# A nanobody against a Shewanella acetyltransferase-like protein

A leucine ends the target chain, placing a greasy side chain and exposed backbone oxygens side by side. It lies at one edge of a site made of helices, loops and a strand on an acetyltransferase-like protein from Shewanella. The binder is a 122-residue nanobody, which reaches the site with its three loops, CDR1, CDR2 and CDR3. All structures here are computed, and the effect of each substitution is inferred from those models rather than measured.

Target sequence: MLTESSCDLSPHPVLTLRVIQQNEKQTMTQETILHQADQQRFVLSIAGHDAVLEYQRQGDKVDFVRTFVPDPLRGQGVAGRLVRHGLEWAKSQQLAISASCWYVQKFL

Starting nanobody: QVQLQESGGGSVQAGGSLTLSCAASGYTENIFRMGWFRQAPGKENEGVAAIKTIIGRTTYADSVKGRFTISRDNAKDTVYLRMNSLKPEDTAIYYCASEGEIDEYGGTLRYWGQGTQVTVSS

Computed backbone of the complex, before any changes:
Amino acid sequence: MLTESSCDLSPHPVLTLRVIQQNEKQTMTQETILHQADQQRFVLSIAGHDAVLEYQRQGDKVDFVRTFVPDPLRGQGVAGRLVRHGLEWAKSQQLAISASCWYVQKFL
Amino acid sequence: QVQLQESGGGSVQAGGSLTLSCAASGYTENIFRMGWFRQAPGKENEGVAAIKTIIGRTTYADSVKGRFTISRDNAKDTVYLRMNSLKPEDTAIYYCASEGEIDEYGGTLRYWGQGTQVTVSS
Repeated sequence: MLTESSCDLSPHPVLTLRVIQQNEKQTMTQETILHQADQQRFVLSIAGHDAVLEYQRQGDKVDFVRTFVPDPLRGQGVAGRLVRHGLEWAKSQQLAISASCWYVQKFL
Repeated sequence: QVQLQESGGGSVQAGGSLTLSCAASGYTENIFRMGWFRQAPGKENEGVAAIKTIIGRTTYADSVKGRFTISRDNAKDTVYLRMNSLKPEDTAIYYCASEGEIDEYGGTLRYWGQGTQVTVSS
């Protein structure tokens, strides 16, 4: 089930423990991020679950509006991979970048 | 994990220049910001300069604006702090720091280098 918020990520009180677990889980090659430009999003599908980064592009401007990672994929660095990929794409297109999504804003 | 190695510290006369380097290694793909902090004797740790690793935006403490420049080598996970017009009050241990996202919960983790001494004499 997808939430309606502009960003489905929030702080968690067990950050130190998550860092340890995340590093252990990041030792293997992951699936490829697909850019669905006609739907203005990037998608990473793992084990039948889709994580997405959505944007709205108008001319030479792009706003990253939503990051969603389904529960089975959380804790694996998926949101960070999506955001880095999207920002590198936007830079390659010489777009003016903004973010409504608070998670993406952290990288700006 | 991330390891940070500083270099370039030393002693200079007031008005001189130094360039510090910080090389990051390990799982660096999660880093979104790198920068420099310093601690002078008897003082609190102070942020000096930072750079966003993807977009390249920089920030500086007011006390160093116009004198210090942070930059990053995109091909190497290395940041530099070029320090010009050094003053005795810039004397401190300078620490490289990296900030990486932990996971989808929005947390971050900061890693620190071991520090490099900068001494500016009159």

Numbering is sequential along each chain and follows no antibody scheme. Every substitution is in the binder, and each mutant is built on and compared with the baseline, the best design so far.

## CDR2 and the end of the target chain

The R57L+L109I form of the binder is predicted to grip the target less tightly. Binder Arg57 donates a hydrogen bond to the backbone of target Leu108, which a leucine side chain cannot do. Position 109 has no steady contact with either side chain, so the lost bond is the likelier cause, although the pair is not separated.

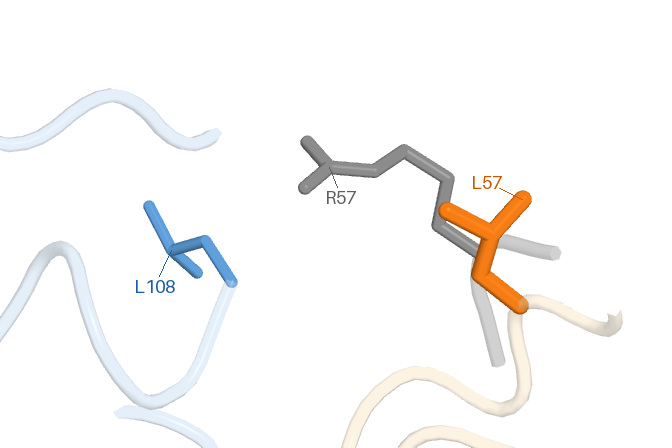
R57L beside target Leu108, with the old side chain in gray, the new one in orange and the target in blue. Here and below, any dashes link polar atoms that lie close in one sampled model; only those that persist from model to model count as bonds in the text.

For K52E+I55W, the computed result is weaker binding. Binder Lys52 hydrogen-bonds to the backbone of target Lys106 and Leu108, whereas glutamate, a poor partner for carbonyl oxygens, makes no lasting contact. Trp55 extends the reach of Ile55 from target Leu108 to Leu87, Ile97 and the Phe107 backbone, but the binder shifts, perhaps to accommodate the ring.

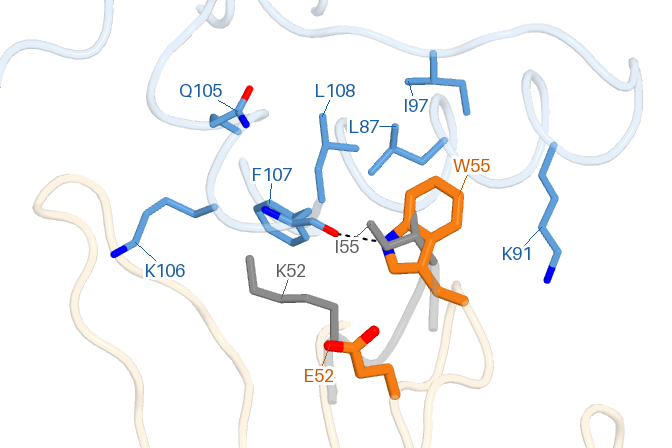
I55W and K52E with target Leu87, Ile97, Lys106, Phe107 and Leu108.

Consider K52L+I54D, which is expected to worsen binding greatly. The model finds no reliable placement for this mutant, so its contacts are unknown. Leucine cannot replace the hydrogen bonds of Lys52, and aspartate puts a charge where Ile54 rested against target Arg84, Leu87 and Glu88. Either could be costly.

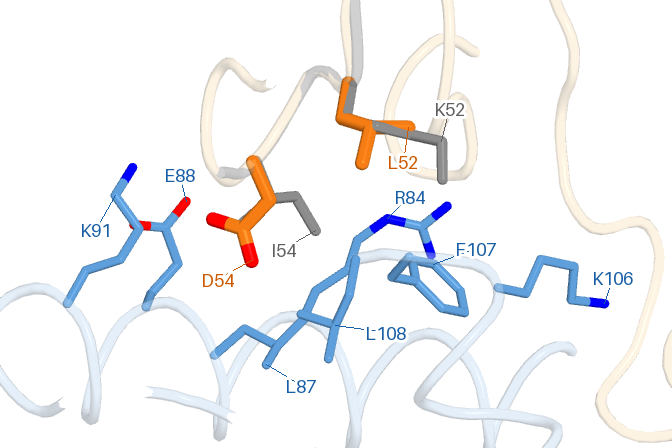
I54D and K52L, laid onto the baseline pose, near target Arg84, Leu87, Glu88, Lys106 and Leu108.

The I54E+I102L form is predicted to hold the target less tightly. Binder Glu54 gains a salt bridge to target Lys91 but lies close to the like-charged Glu88, which may offset the gain. The pose shifts, and binder position 102 trades target Val19 for Trp102. The starting design remains the baseline.

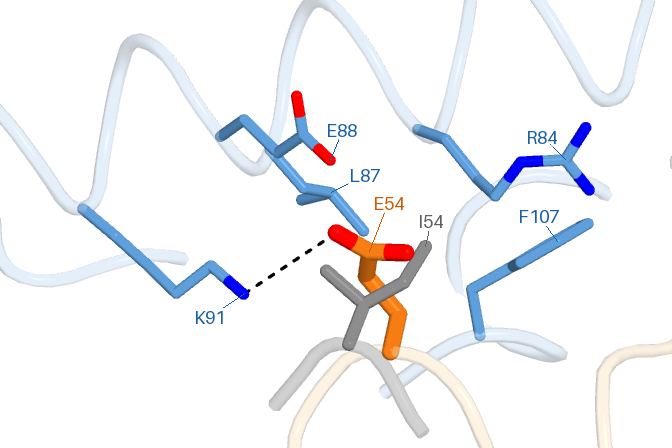
I54E among target Arg84, Leu87, Glu88 and Lys91.

## CDR1 and the target helices

Calculation gives tighter binding for E29Y+G100E. Binder Glu29 holds target Arg84 only through a backbone hydrogen bond. Tyrosine keeps that bond and also lies against the arginine, whose flat, charged end suits an aromatic ring. Position 100 has no steady contact before or after, so the ring is the more plausible source of the gain.

Both substitutions enter the baseline. In its model, binder Arg57 loses its bond to target Leu108, Ile54 touches target Phe107 in place of Glu88, and Tyr105 rests on target Ser10, Val14 and Arg74.

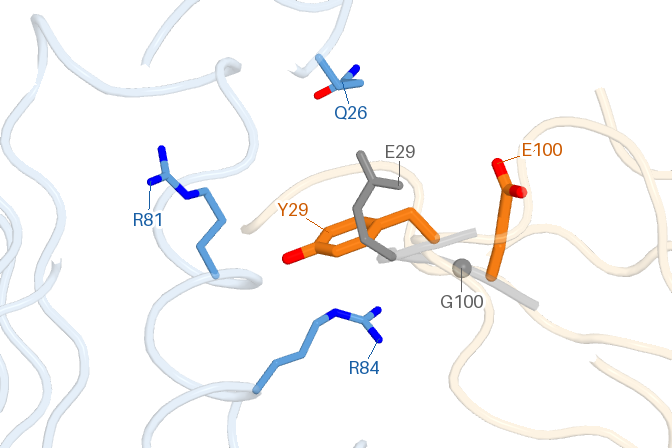
E29Y and G100E with target Gln26, Arg81 and Arg84.

Take I54F+E101A, which worsens predicted binding sharply. The larger Phe54 meets target Leu87, Glu88 and Lys91 but leaves Arg84 and Phe107, while Ala101 cannot make the hydrogen bond that Glu101 offered target Tyr103. The binder shifts, and its residues 29 and 30 lose their bonds to target Arg84. The disturbance thus spreads well beyond the substituted positions.

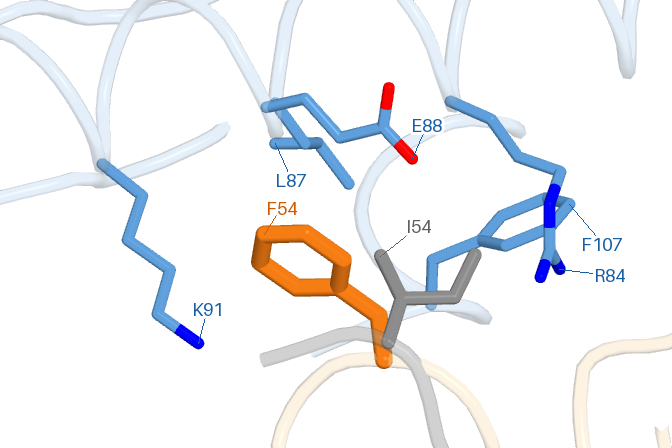
I54F with target Arg84, Leu87, Glu88, Lys91 and Phe107.

The Y29F+F32K mutant has a weaker modelled grip. Binder Phe29 preserves the contacts with target Arg84 and adds Arg81. Phe32, however, lay against target Lys106 and Phe107, and its replacement keeps Phe107 while bringing a positive charge close to Lys106. Repulsion is a reasonable suspect.

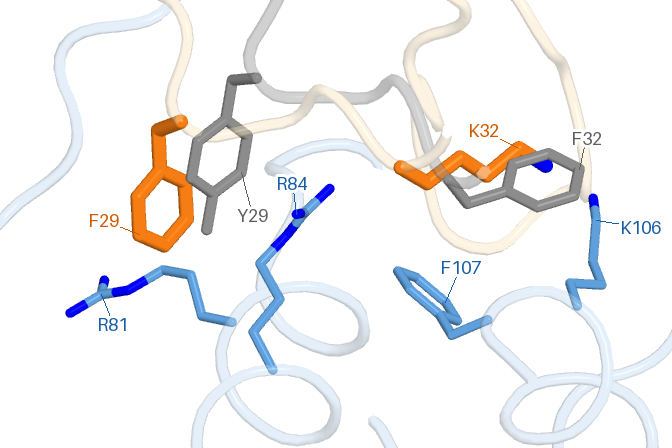
Y29F and F32K with target Arg81, Arg84, Lys106 and Phe107.

## CDR3 and the target loops

Computed binding is essentially unaltered by E104D+Y105V. Like Glu104, the shorter binder Asp104 touches target Arg74 and Ala79 and bonds to the Gly75 backbone, and it adds a bond to Ala79. Backbone amides in such a loop can cradle either carboxylate. Val105 gives up the tyrosine's contacts for target Pro11. The pair is not carried forward.

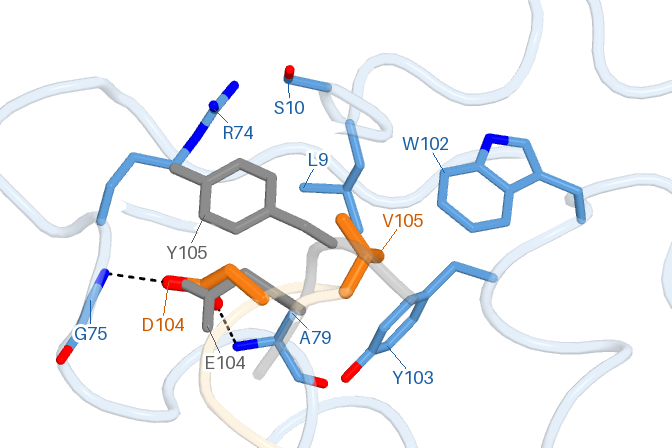
E104D and Y105V near target Leu9, Ser10, Arg74, Gly75 and Ala79.

## The surface around target Lys106 and Phe107

Consider Y29E+F32L, which is expected to worsen binding. Restoring binder Glu29 keeps the backbone bond to target Arg84 but removes the ring that covered it. Leu32 reaches target Phe107 but no longer Lys106. Two aromatic surfaces go at once, and their shares of the loss cannot be told apart.

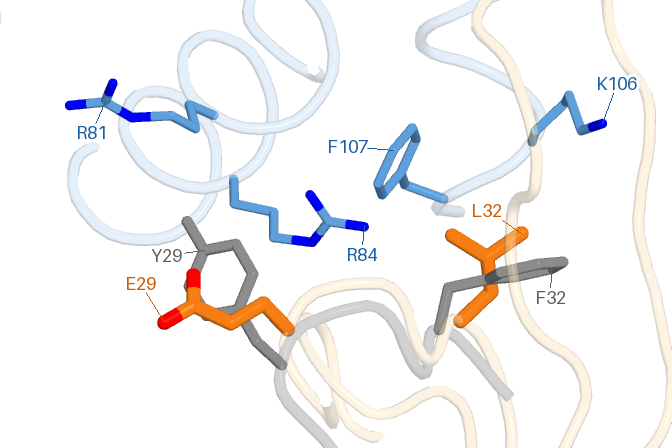
F32L and Y29E with target Arg81, Arg84, Lys106 and Phe107.

The F32L+D103Q form is predicted to grip less tightly. Here binder Leu32 touches both target Lys106 and Phe107, yet Tyr29 and Asn30 lose their backbone bonds to target Arg84. Asp103 only grazed target Tyr103 and Lys106, and Gln103 finds no steady partner.

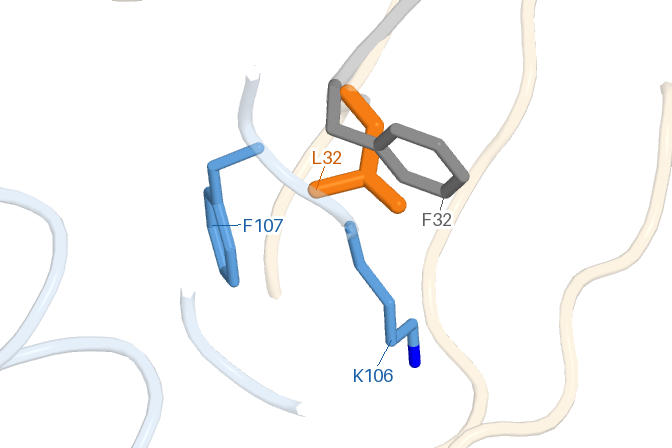
F32L against target Lys106 and Phe107.

For F32L+Y105F, the calculation gives weaker binding. Binder Phe105, lacking the hydroxyl, keeps target Arg74 and exchanges Ser10 and Val14 for Leu9. Leu32 retains both partners of Phe32, but the same backbone bonds to target Arg84 disappear. This recurrence suggests that the phenylalanine helps position CDR1, although those bonds survive in Y29E+F32L.

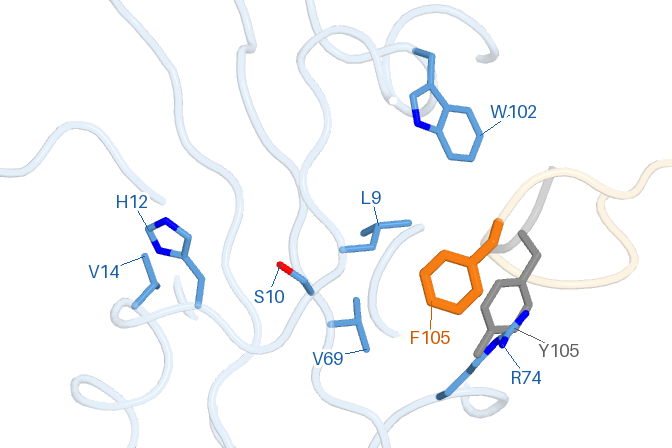
Y105F near target Leu9, Ser10, Val14 and Arg74.

## The flanks of the site

Take I55F+G107R, which lowers predicted affinity. Binder Phe55 spreads from target Leu108 onto Leu87, Lys91 and Ile97, while the neighboring Lys52 stops resting on Leu108. Binder Gly107 only brushed target Lys106, and arginine there makes no lasting contact. As with tryptophan, a ring at 55 touches more without a net benefit. It may be too bulky, or the accompanying substitution may be responsible.

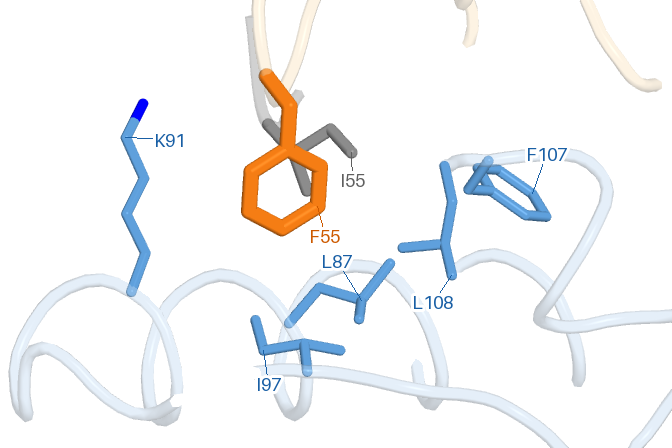
I55F with target Leu87, Lys91, Ile97 and Leu108.

The R57P+D103L form is predicted to grip about as tightly as the baseline. Position 57 makes only glancing contact with either arginine or proline. Binder Leu103, unlike the aspartate, settles among target Leu9, Thr67, Ala79, Trp102 and Tyr103. The pose shifts, however, and binder Tyr29 and Asn30 loosen their hold on target Arg84, possibly cancelling the gain. The baseline is retained.

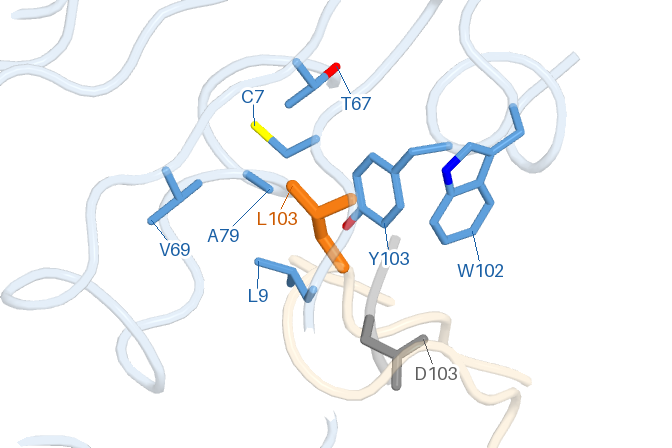
D103L near target Leu9, Thr67, Ala79, Trp102 and Tyr103, with the old binder laid onto the new pose.

Computed binding is far weaker for F32D+Y105N. Binder Asp32 scarcely reaches target Lys106 and Phe107, despite a charge complementary to the lysine. Asn105 leaves the tyrosine's partners for target His12, and the binder shifts. Small polar side chains apparently cannot supply the surface these two rings provided.

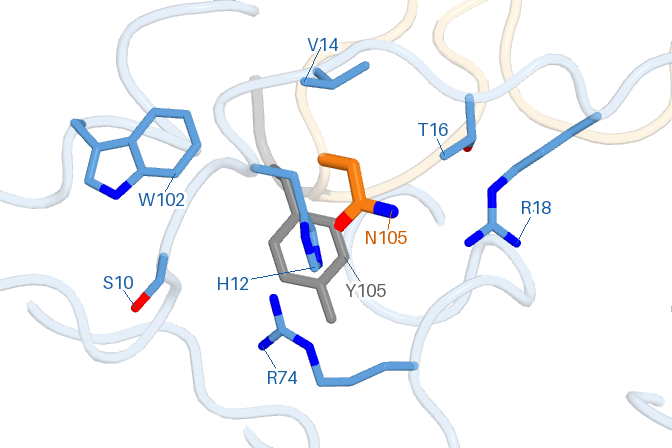
Y105N near target Ser10, His12, Val14 and Arg74.

Consider I31Y+I54L, which is expected to worsen binding greatly. Binder Ile31 grazed target Arg84, and Tyr31 has no steady contact. Leu54 keeps target Arg84, Phe107 and the backbone bond to Lys91, but loses Leu87 as the pose shifts. Leucine and isoleucine differ only in branching, so shape may matter at 54, though the tyrosine could equally disturb CDR1.

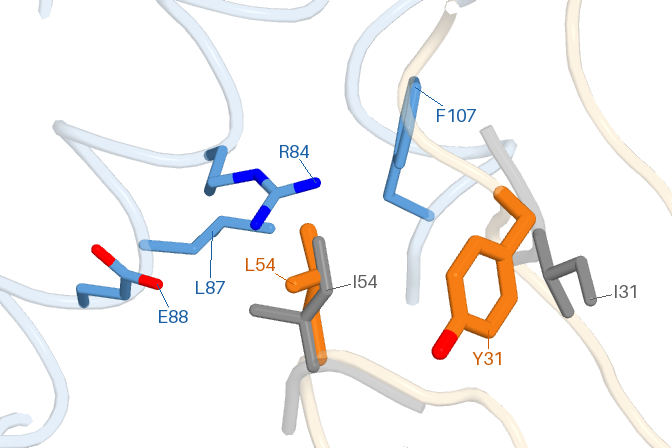
I54L and I31Y with target Arg84, Leu87, Glu88 and Phe107.

The I54Q+Y105N mutant has a much weaker predicted grip. Binder Gln54 keeps target Arg84 and the bond to Lys91 but loses the hydrophobic Leu87 and Phe107. Asn105 only skims target Arg74 and Trp102. Both substitutions put a polar amide in place of a packing surface, which probably explains the loss.

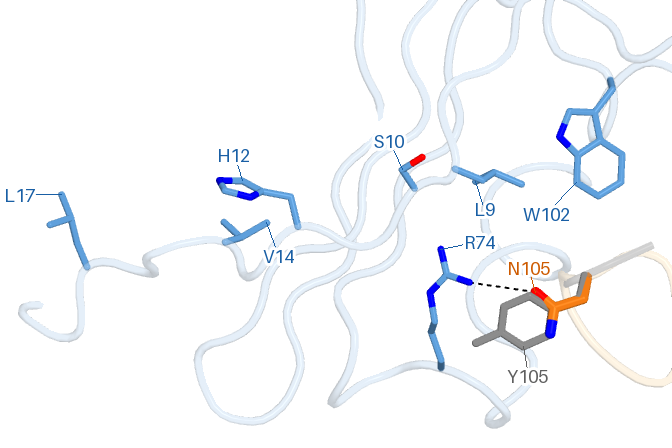
Y105N with target Ser10, Val14, Arg74 and Trp102.

## Around target Ile97 and Tyr103

For N30S+I55L, the computed result is tighter binding. Binder Ser30 keeps the bond to target Arg84, which uses the backbone and does not require asparagine. Leu55 reaches target Lys91 and Ile97 as well as Leu108, and binder Arg57 gains a bond to the target Ile97 backbone. Leucine seems to fill this patch without the bulk of a ring, although the serine may contribute. Both substitutions join the baseline.

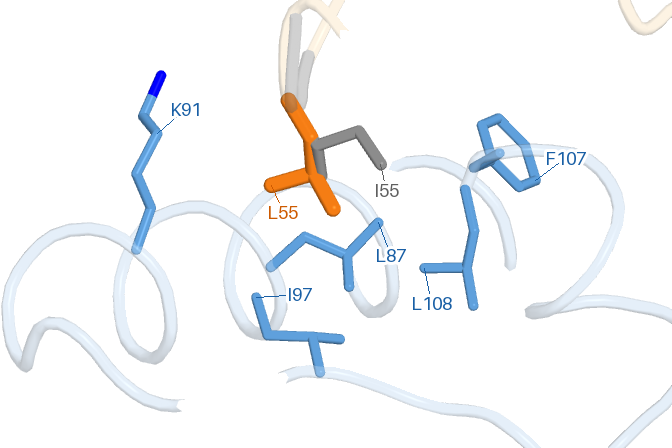
I55L with target Leu87, Lys91, Ile97 and Leu108.

Consider K52S+E101D, which improves predicted binding. Binder Ser52 bonds to the backbone of target Leu108, and binder Arg33 takes over the bond that Lys52 made to the target Lys106 backbone. In the current baseline, Glu101 only rests on target Tyr103 and Phe107. Asp101 keeps both, hydrogen-bonds to Tyr103 and forms a salt bridge with Lys106. The shorter side chains appear to place their polar groups better, and the pair is carried forward.

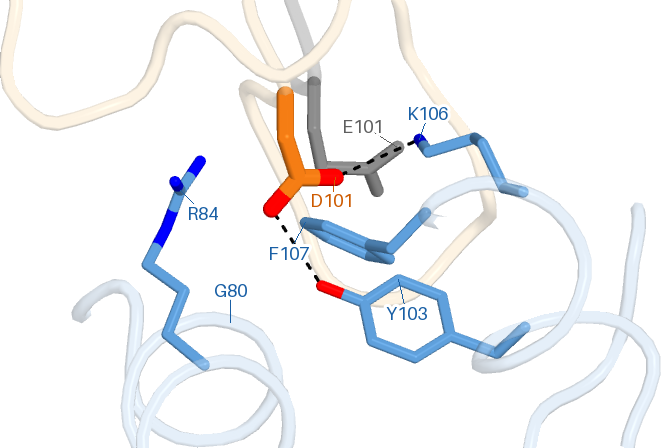
E101D with target Tyr103, Lys106 and Phe107.

## What the target asks of a binder

The best design carries E29Y+N30S+K52S+I55L+G100E+E101D. Its interface is modelled with confidence, and it is predicted to bind far better than the starting nanobody.

Final nanobody: QVQLQESGGGSVQAGGSLTLSCAASGYTYSIFRMGWFRQAPGKENEGVAAISTILGRTTYADSVKGRFTISRDNAKDTVYLRMNSLKPEDTAIYYCASEEDIDEYGGTLRYWGQGTQVTVSS

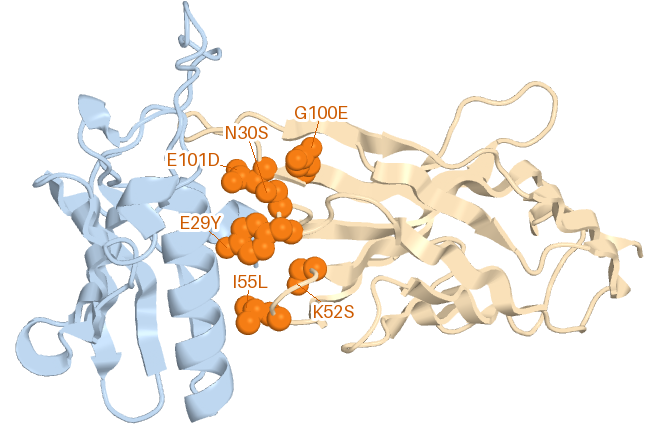
The final complex, with the target in pale blue, the binder in pale orange and side chains that differ from the start as orange spheres.

Because substitutions come in pairs, preferences at single positions remain inferences. In CDR1, the predictions favor a backbone at residues 29 to 31 that hydrogen-bonds to target Arg84, with tyrosine at 29 covering that arginine. They also favor phenylalanine at 32 against target Lys106 and Phe107.

In CDR2, they favor isoleucine at 54 beside target Leu87, leucine at 55 against target Ile97 and Leu108, and a small hydrogen-bond donor at 52 for the end of the target chain. In CDR3, they favor aspartate at 101 for target Tyr103 and Lys106, and either carboxylate at 104 for the backbone around target Gly75. Tyrosine suits position 105, though valine is tolerated alongside Asp104.

The models argue against replacing binder Phe32 or Ile54, and against glutamate or leucine at 52, large rings at 55, alanine at 101 and asparagine at 105. Added contacts tend to raise predicted affinity only when the binder keeps its pose and its hold on target Arg84.